An antibody Fv against prophage pi2 protein 40

The starting design is an antibody Fv whose VH rests against a helical patch of prophage pi2 protein 40, while its VL covers neighboring strands.

Starting design: VH: QVQLQQSGGGLVQPGGSMKIFCAASGFTFSKSYLDWVRQSPEKGLEWVAEIDFGADGSETYYAESVKGRFTITRDDSKSRMSLQMNSLRAEDTGIYYCSGGPPQMGYWGQGTTVTVSS VL: DIQLTQTPLSLPVSLGDQASISCRSSQSILNKYSSLFIHWYLQKPGQSPKLLIYKASERFSGVPDRFSGSGSGTDFTLKISSVEAEDLGVYFCSQDLEKATFGGGTKLEIK

Target, possibly one domain of the protein: MLKKVINVGGKEVAFRSSATVPRLYRAKFKRDIFKDLAKLESSYKGSKEEGEEFAIDDLEIFENVAYIMAYHADNTIPDNIDDWLDQFEMFSIYEVLPEILALWGTNLITDIDSKKNLKKVAGR

Modelled complex:
């Protein structure tokens, strides 16, 4: 049970990670959240270090993860992900990608940038 | 119109068991956290249990005072939740409220009295 | 667990008075943004608690605008601008940052 508030473009947004989130993600998007997060983190590093552009699919992965976590923390947000995203100034939600990745934890995502062994993630 | 209708309760001896129920309408049950909160003169309002939503194997959370003795469950097809209470003690006596929403713990049932006494 | 301390325990008022109720949380795990997890309830005699204010300042559906909430960090306040007879009862604050906890209550009663 991990709740945190992140400032998104001047708005305070609550996020929650729980063991149920991966199942909801799979049910809603028919995808594995951990594989998607690993892909997203790899794309983020490529963008920062080598000037590569984010693919549209990578942005959608982030949007889906962020929305599910926000809904788990606050079920009063819009039921439609597009309506929820429209509450933020253009691109401001993507500025908090590192903080969202960090909420998934120290064991899988946060440590990728810290010289921890990346074989669990990078072997894809 | 949101409604949480509770049932069950009553007198039970120490060491006994009881199951109480809550039926909900007027909100999307399958997208709501569900909680039990109890009230007694000695401790006031005391959160008891919470169950997450959205899948088989929803995560559950318990107050330390009831962990291992109480089990919260939900049945989304019937918009109903329950609390199984085992190994009951005198200090479990109180009025039990179910709650849900949006927001979480936004709407509360009418209360069900559980009395644990010999 | 996060403890919530309410003051006063009893608040005698005359109808039409302004009322102010305080809720203070232990500082060990709350931060600047904890206001999103502070909520207020009213329990009228013989009734279950009813949500008044959530996220420290948001009025729940049907709650009159004479109720307002504010605060941040560890200190939160519920204000009633002009007390009416239907406002009498016990007020509770709560937090749900982690496992939910409730304040001990503040009884609003007629002088």
């Amino acid at each position: 049970m991990l709740k945190k508030v992140i400032n998104v473009g001047g708005k305070e947004v609550a996020f929650r990670s729980s063991a149920t989130v991966p199942r909801l993600y799979r049910a809603k998007f028919k995808r594995d959240i951990f594989k998607d997060l690993a892909k997203l983190e790899s794309s983020y590093k490529g963008s920062k270090e080598e000037g590569e552009e984010f693919a549209i699919d990578d942005l959608e992965i982030f949007e889906n993860v962020a929305y599910i976590m926000a809904y788990h923390a606050d079920n009063t947000i819009p039921d439609n992900i597009d309506d929820w995203l429209d509450q933020f100034e253009m691109f401001s939600i993507y500025e908090v990608l590192p903080e969202i990745l960090a909420l998934w934890g120290t064991n899988l995502i946060t440590d990728i940038d810290s010289k921890k062994n990346l074989k669990k993630v990078a072997g894809r | 119109q949101v409604q949480l209708q509770q049932s069950g309760g009553g007198l039970v001896q120490p060491g006994g068991s009881m199951k109480i129920f809550c039926a909900a309408s007027g909100f999307t049950f399958s997208k709501s956290y569900l909680d039990w909160v109890r009230q007694s003169p000695e401790k006031g309002l005391e959160w008891v249990a919470e169950i997450d939503f959205g899948a088989d194997g929803s995560e559950t959370y318990y107050a330390e005072s009831v962990k291992g003795r109480f089990t919260i469950t939900r049945d989304d097809s019937k918009s109903r939740m329950s609390l199984q209470m085992n190994s009951l003690r005198a200090e479990d006596t109180g009025i039990y409220y179910c709650s849900g929403g949006p927001p979480q713990m936004g709407y509360w049932g009418q209360g069900t009295t559980v009395t644990v006494s010999s | 667990d996060i403890q919530l301390t309410q003051t006063p325990l009893s608040l005698p008022v005359s109808l039409g008075d302004q009322a102010s109720i305080s809720c203070r949380s232990s500082q060990s795990i709350l931060n600047k943004y904890s206001s999103l997890f502070i909520h207020w309830y009213l329990q009228k005699p013989g009734q279950s608690p009813k949500l008044l204010i959530y996220k420290a300042s948001e009025r729940f559906s049907g709650v009159p605008d004479r109720f307002s909430g504010s605060g941040s960090g560890t200190d939160f306040t519920l204000k009633i601008s002009s007390v009416e007879a239907e406002d009498l009862g016990v007020y509770f604050c709560s937090q749900d940052l982690e496992k939910a906890t409730f304040g001990g209550g503040t009884k609003l009663e007629i002088k």

Structures and outcomes here are computed, not measured, with each change in binding reflecting how a structure prediction model rates the interface. Numbering runs sequentially along each chain. Binder residues are marked VH or VL, and unmarked ones belong to the target.

VH Tyr33 and VH Glu50 engage Arg16, CDR-H2 lies by Thr20, Arg23 and Leu24, and CDR-H3 meets the loop carrying Asn75 and Thr76. The VL reaches Lys3, Val5, Glu12, Ala14 and Asp74. Each mutant is built on and compared with the reference, the best design so far.

What happens with glycine in place of VH Ser58, which grazes Thr20, and valine in place of VL Leu36, which lies against Val5 and Glu12?

Result: The calculation strongly disfavors this mutant and finds no reliable pose. Valine may be too short to cover the strands, or glycine may loosen CDR-H2.

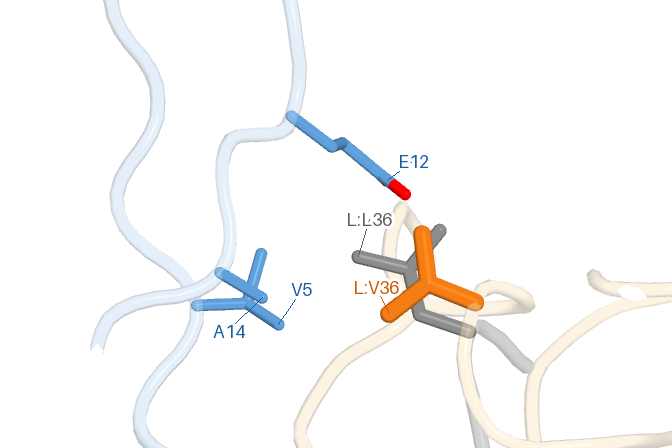
Valine in place of VL Leu36 near Val5, Glu12 and Ala14, with the old side chain gray, the new one orange and the target blue. In every panel, a dashed line is a polar contact in that particular model; the description keeps to bonds found in a majority of the models.

VH Ala55 rests on Arg23, and VL Glu98 brushes Met1. How do glycine and aspartate fare in their respective places?

Result: The predicted effect is neutral. The glycine has no lasting contact, and the aspartate skims Met1 and Leu2. New backbone hydrogen bonds, from VH Gly54 to Arg23 and VL Leu97 to Lys3, may offset the lost packing.

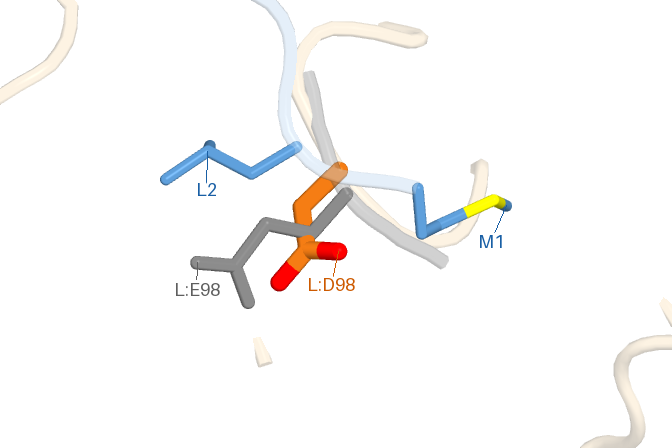
Aspartate in place of VL Glu98, with Met1 and Leu2.

What about aspartate in place of VH Ser58, beside Thr20, with phenylalanine in place of VL Leu36, over Val5 and Glu12?

Result: This mutant is a poorer predicted binder, with an uncertain pose. The ring may fit the strands badly, though the added charge could equally be responsible.

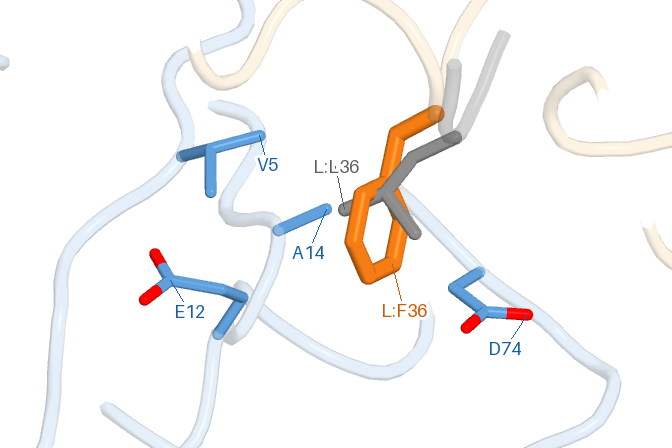
Phenylalanine in place of VL Leu36, with Val5, Glu12, Ala14 and Asp74.

VH Phe53 sits against Leu24, Tyr71 and His72, and VL Phe37 against Lys3, Val5 and Ala14. What follows from asparagine in place of the first and tyrosine in place of the second?

Result: The mutant is predicted to bind far worse and cannot be placed with confidence. Both swaps bring polar groups to largely nonpolar contacts, where burying them is probably costly.

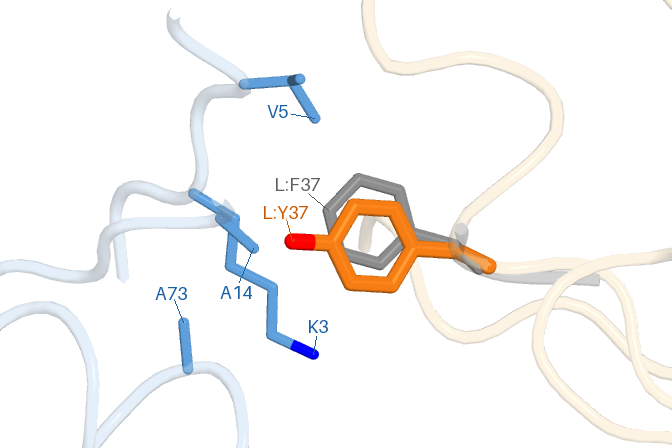
Tyrosine in place of VL Phe37, laid onto the earlier pose, with Lys3, Val5, Ala14 and Ala73.

How does isoleucine in place of that same VH Phe53 fare alongside histidine in place of VL Tyr33, which covers Val5 and Glu12?

Result: The calculation has no real preference. Isoleucine only grazes Thr20, Leu24 and Tyr71, histidine keeps the Val5 contact, and the VH Lys31 backbone gains a hydrogen bond to Asn75. An aromatic ring seems unnecessary at VH position 53.

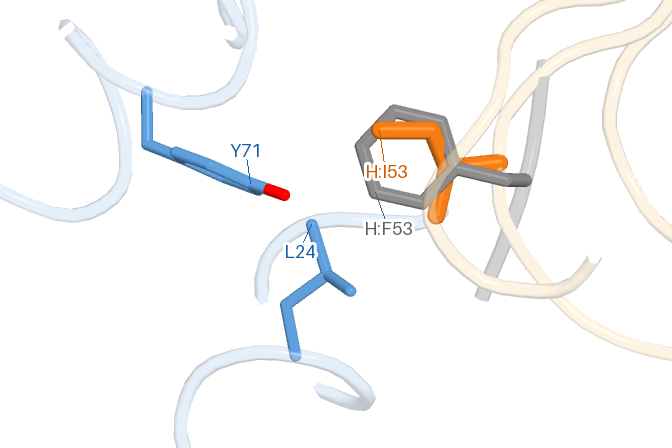
Isoleucine in place of VH Phe53 near Leu24 and Tyr71, with the old binder laid onto the new pose.

And valine in place of VH Phe53, with tryptophan in place of VH Glu59, which lightly touches Ser18, Ala19 and Thr20?

Result: The predicted effect is strongly negative, and no dependable pose emerges. Since the similar isoleucine is tolerated, suspicion falls on the bulky tryptophan, but neither swap is tested alone.

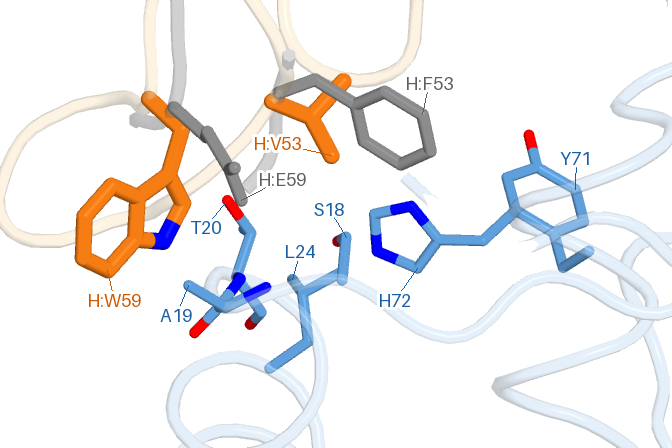
Tryptophan in place of VH Glu59 and valine in place of VH Phe53, laid onto the earlier pose, with Ser18, Ala19, Thr20, Leu24, Tyr71 and His72.

In CDR-L3, VL Asp96 holds Lys3 by a salt bridge and a backbone hydrogen bond, while VL Leu97 brushes Met1 and Lys3. What comes of glycine in place of the aspartate and phenylalanine in place of the leucine?

Result: The calculation favors this mutant, which becomes the reference. Glycine gives up the salt bridge but keeps the backbone bond, and phenylalanine packs against Lys3. VL Leu36 gains Ala14, VL Phe37 loses Val5, and the VH Lys31 backbone bonds to Asn75. Covering the lysine's long hydrocarbon stem may be worth more than pairing its charge, although the two swaps cannot be separated.

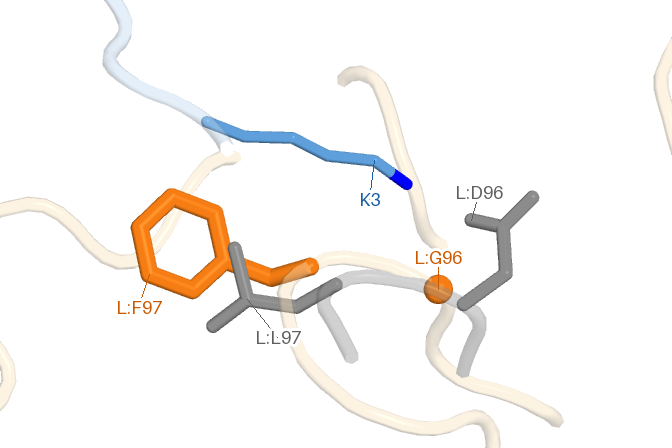
Phenylalanine in place of VL Leu97 and glycine in place of VL Asp96, with Lys3.

VH Asp56 now only skims Arg23. What does threonine do in its place?

Result: Predicted binding is about the same, and the reference stays. The threonine backbone bonds to Arg23, and VH Glu59 bonds to the Ala19 backbone. The negative charge here apparently adds little.

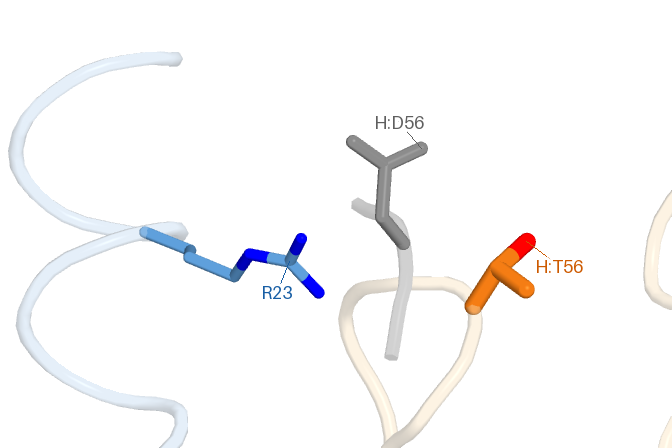
Threonine in place of VH Asp56, with Arg23.

How does the design respond to glutamate in place of VH Phe53, against Leu24, Tyr71 and His72, and serine in place of VH Gly54, at the edge of Thr20?

Result: It is a much poorer predicted binder, with no trustworthy pose. A charge probably suits this patch badly, and serine may also restrict a turn that glycine allows.

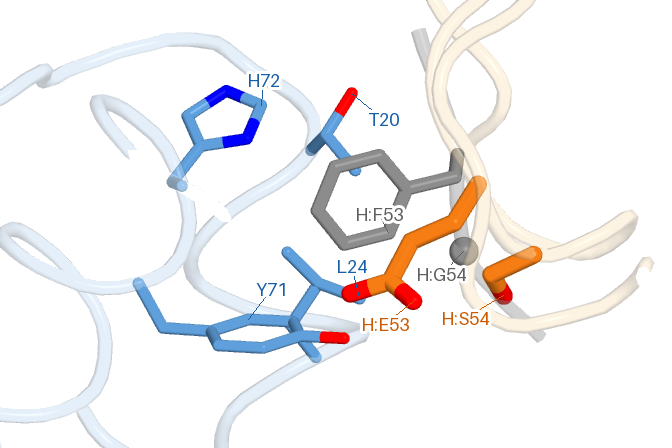
Glutamate in place of VH Phe53 and serine in place of VH Gly54, with Thr20, Leu24, Tyr71 and His72.

The backbone of VH Gly57 bonds to Arg23, and VL Ser34 touches Val5. What is the effect of tyrosine in place of the glycine and leucine in place of the serine?

Result: The mutant is predicted to bind worse. Tyrosine trades the hydrogen bond for packing on Arg23, leucine makes no stable contact, and VH Asp52 loses its bond to Ser18. The added bulk seems not to repay these losses.

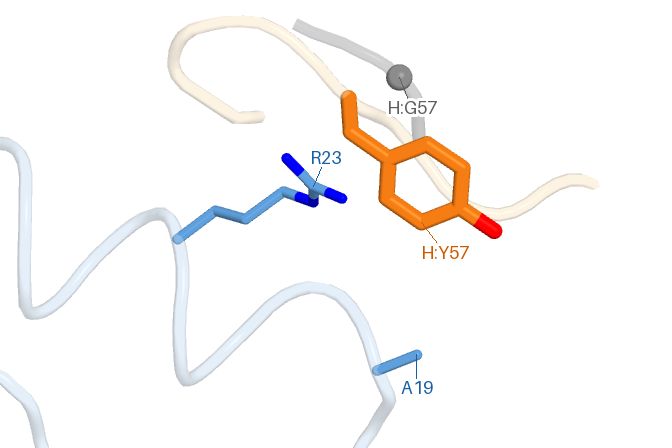
Tyrosine in place of VH Gly57, with Ala19 and Arg23.

VH Ser58 now grazes Thr20 and Arg23, and VL Leu36 spans Val5, Glu12, Val13 and Ala14. What if aspartate replaces the serine and glutamine the leucine?

Result: The predicted effect is large and negative, leaving the pose unresolved. Glutamine's amide is likely a poor match for these mostly nonpolar strands. However, every swap of VL Leu36 comes with one at VH Ser58, so either position could matter.

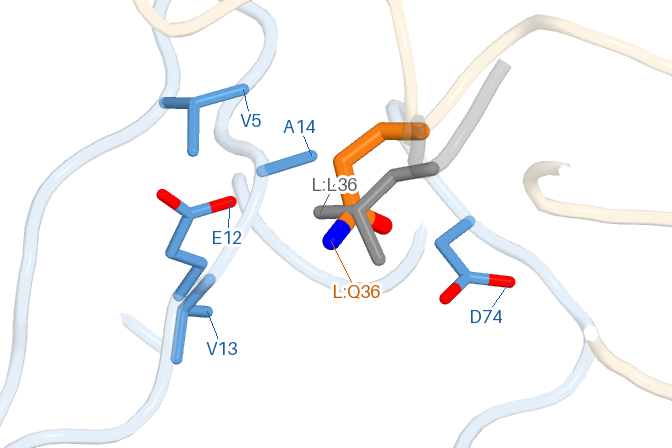
Glutamine in place of VL Leu36, with Val5, Glu12, Val13, Ala14 and Asp74.

What about valine in place of VH Pro102, which rests on Asn75, and leucine in place of VL Tyr33, which now has no regular target contact?

Result: This is a better predicted binder and the new reference. Valine packs against both Asn75 and Thr76, while leucine stays clear of the target. Hydrogen bonds form from the VH Gly101 backbone to Asn75, VH Tyr61 to Arg16 and VL Ser34 to Glu12. Lost are the VH Glu50 salt bridge to Arg16, the VH Asp52 bond to Ser18 and VH Tyr33 packing on His72. Removing proline may let CDR-H3 settle onto the target loop, though the leucine could help indirectly.

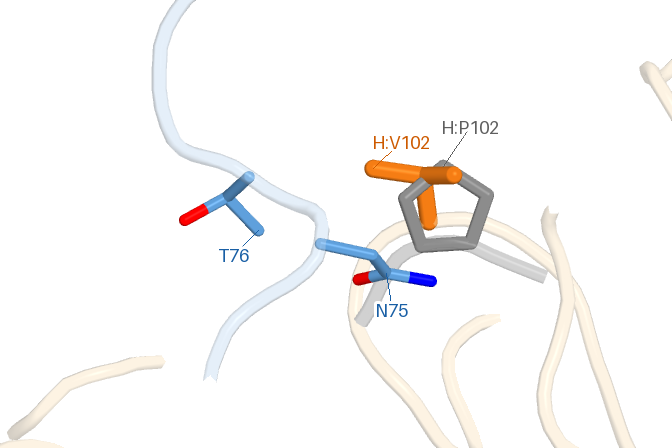
Valine in place of VH Pro102, with Asn75 and Thr76.

VH Phe53 now leans on Tyr71. How does proline fare in its place?

Result: The predicted effect is positive, and this swap is carried forward too. Proline packs against Leu24. VH Tyr33 now bonds to His72 and packs against it and Asn75, giving up bonds to Arg16 and the His72 backbone, while VH Lys31 releases Asn75. A compact nonpolar ring that also stiffens CDR-H2 may provide a fit that the other replacements do not.

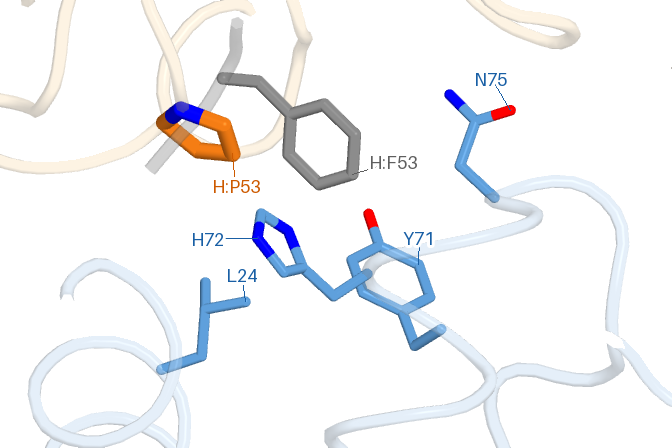
Proline in place of VH Phe53, with Leu24, Tyr71, His72 and Asn75.

VL Ser35 has no persistent contact with the target. What does alanine do in its place?

Result: The calculation is indifferent, and the reference stands. Alanine also stays out of contact, so the hydroxyl seems dispensable.

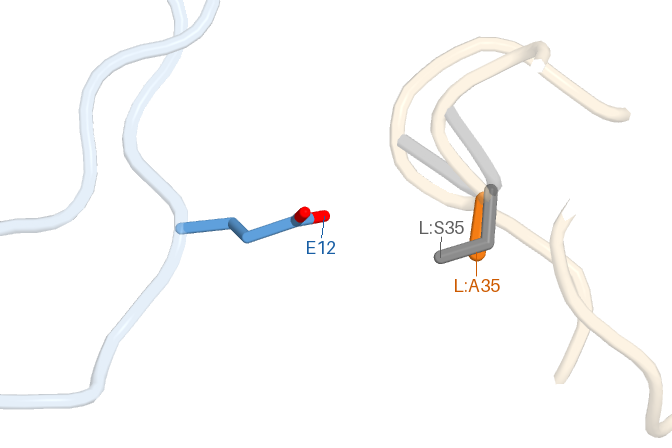
Alanine in place of VL Ser35, with Glu12.

VH Ala55 brushes Arg23, and the VH Gln104 backbone bonds to Asn75. What happens with glycine in place of the alanine and arginine in place of the glutamine?

Result: The mutant is heavily disfavored by the calculation. Glycine still brushes Arg23, but arginine only grazes Asn75, without the bond. VL Leu36 loses packing on Val13 and VL Lys55 on Asp74, despite gains for VH Tyr33 at His72 and VH Tyr61 at Arg16. The glycine is tolerated in an earlier mutant, so arginine is the likelier cause.

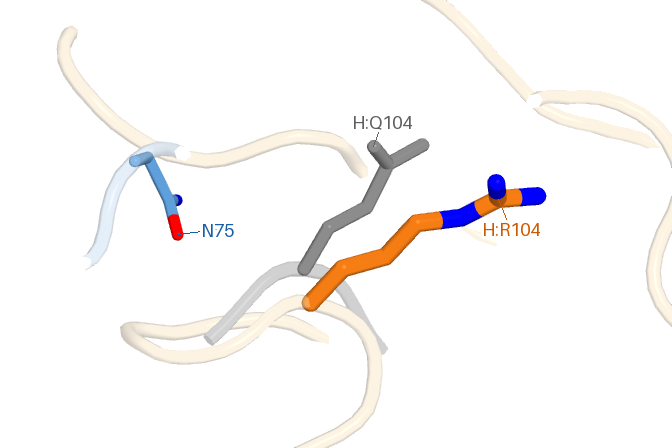
Arginine in place of VH Gln104, with Asn75.

The best design overall carries VH Pro53, VH Val102, VL Leu33, VL Gly96 and VL Phe97. It is predicted to bind far better than the start, with a confidently modelled interface.

Final design: VH: QVQLQQSGGGLVQPGGSMKIFCAASGFTFSKSYLDWVRQSPEKGLEWVAEIDPGADGSETYYAESVKGRFTITRDDSKSRMSLQMNSLRAEDTGIYYCSGGVPQMGYWGQGTTVTVSS VL: DIQLTQTPLSLPVSLGDQASISCRSSQSILNKLSSLFIHWYLQKPGQSPKLLIYKASERFSGVPDRFSGSGSGTDFTLKISSVEAEDLGVYFCSQGFEKATFGGGTKLEIK

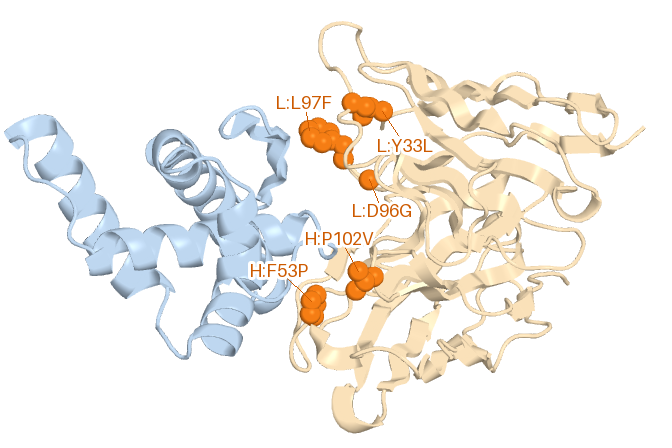
The final complex, with the target pale blue, the binder pale orange and the changed side chains as orange spheres.

At the target's helices, the predictions favor proline at VH 53 against Leu24, with VH Tyr33 on His72 and VH Asp52 on Thr20. At Asn75 and Thr76, they favor a small nonpolar side chain at VH 102, flanked by backbone hydrogen bonds from VH Gly101 and VH Gln104. On the strands, they favor nonpolar cover from VL Leu36, VL Phe37 and VL Phe97, with VL Gly96 bonding to Lys3 through its backbone. The final model also pairs VH Glu50 with Arg16, VH Glu59 with Lys115 and VL Lys55 with Asp74.

The predictions argue against polar or charged side chains at VH 53, bulk at VH 57 or 59, arginine at VH 104, and replacing VL Leu36 or VH Ser58. Each of these cautions rests on paired swaps, so the individual causes remain uncertain.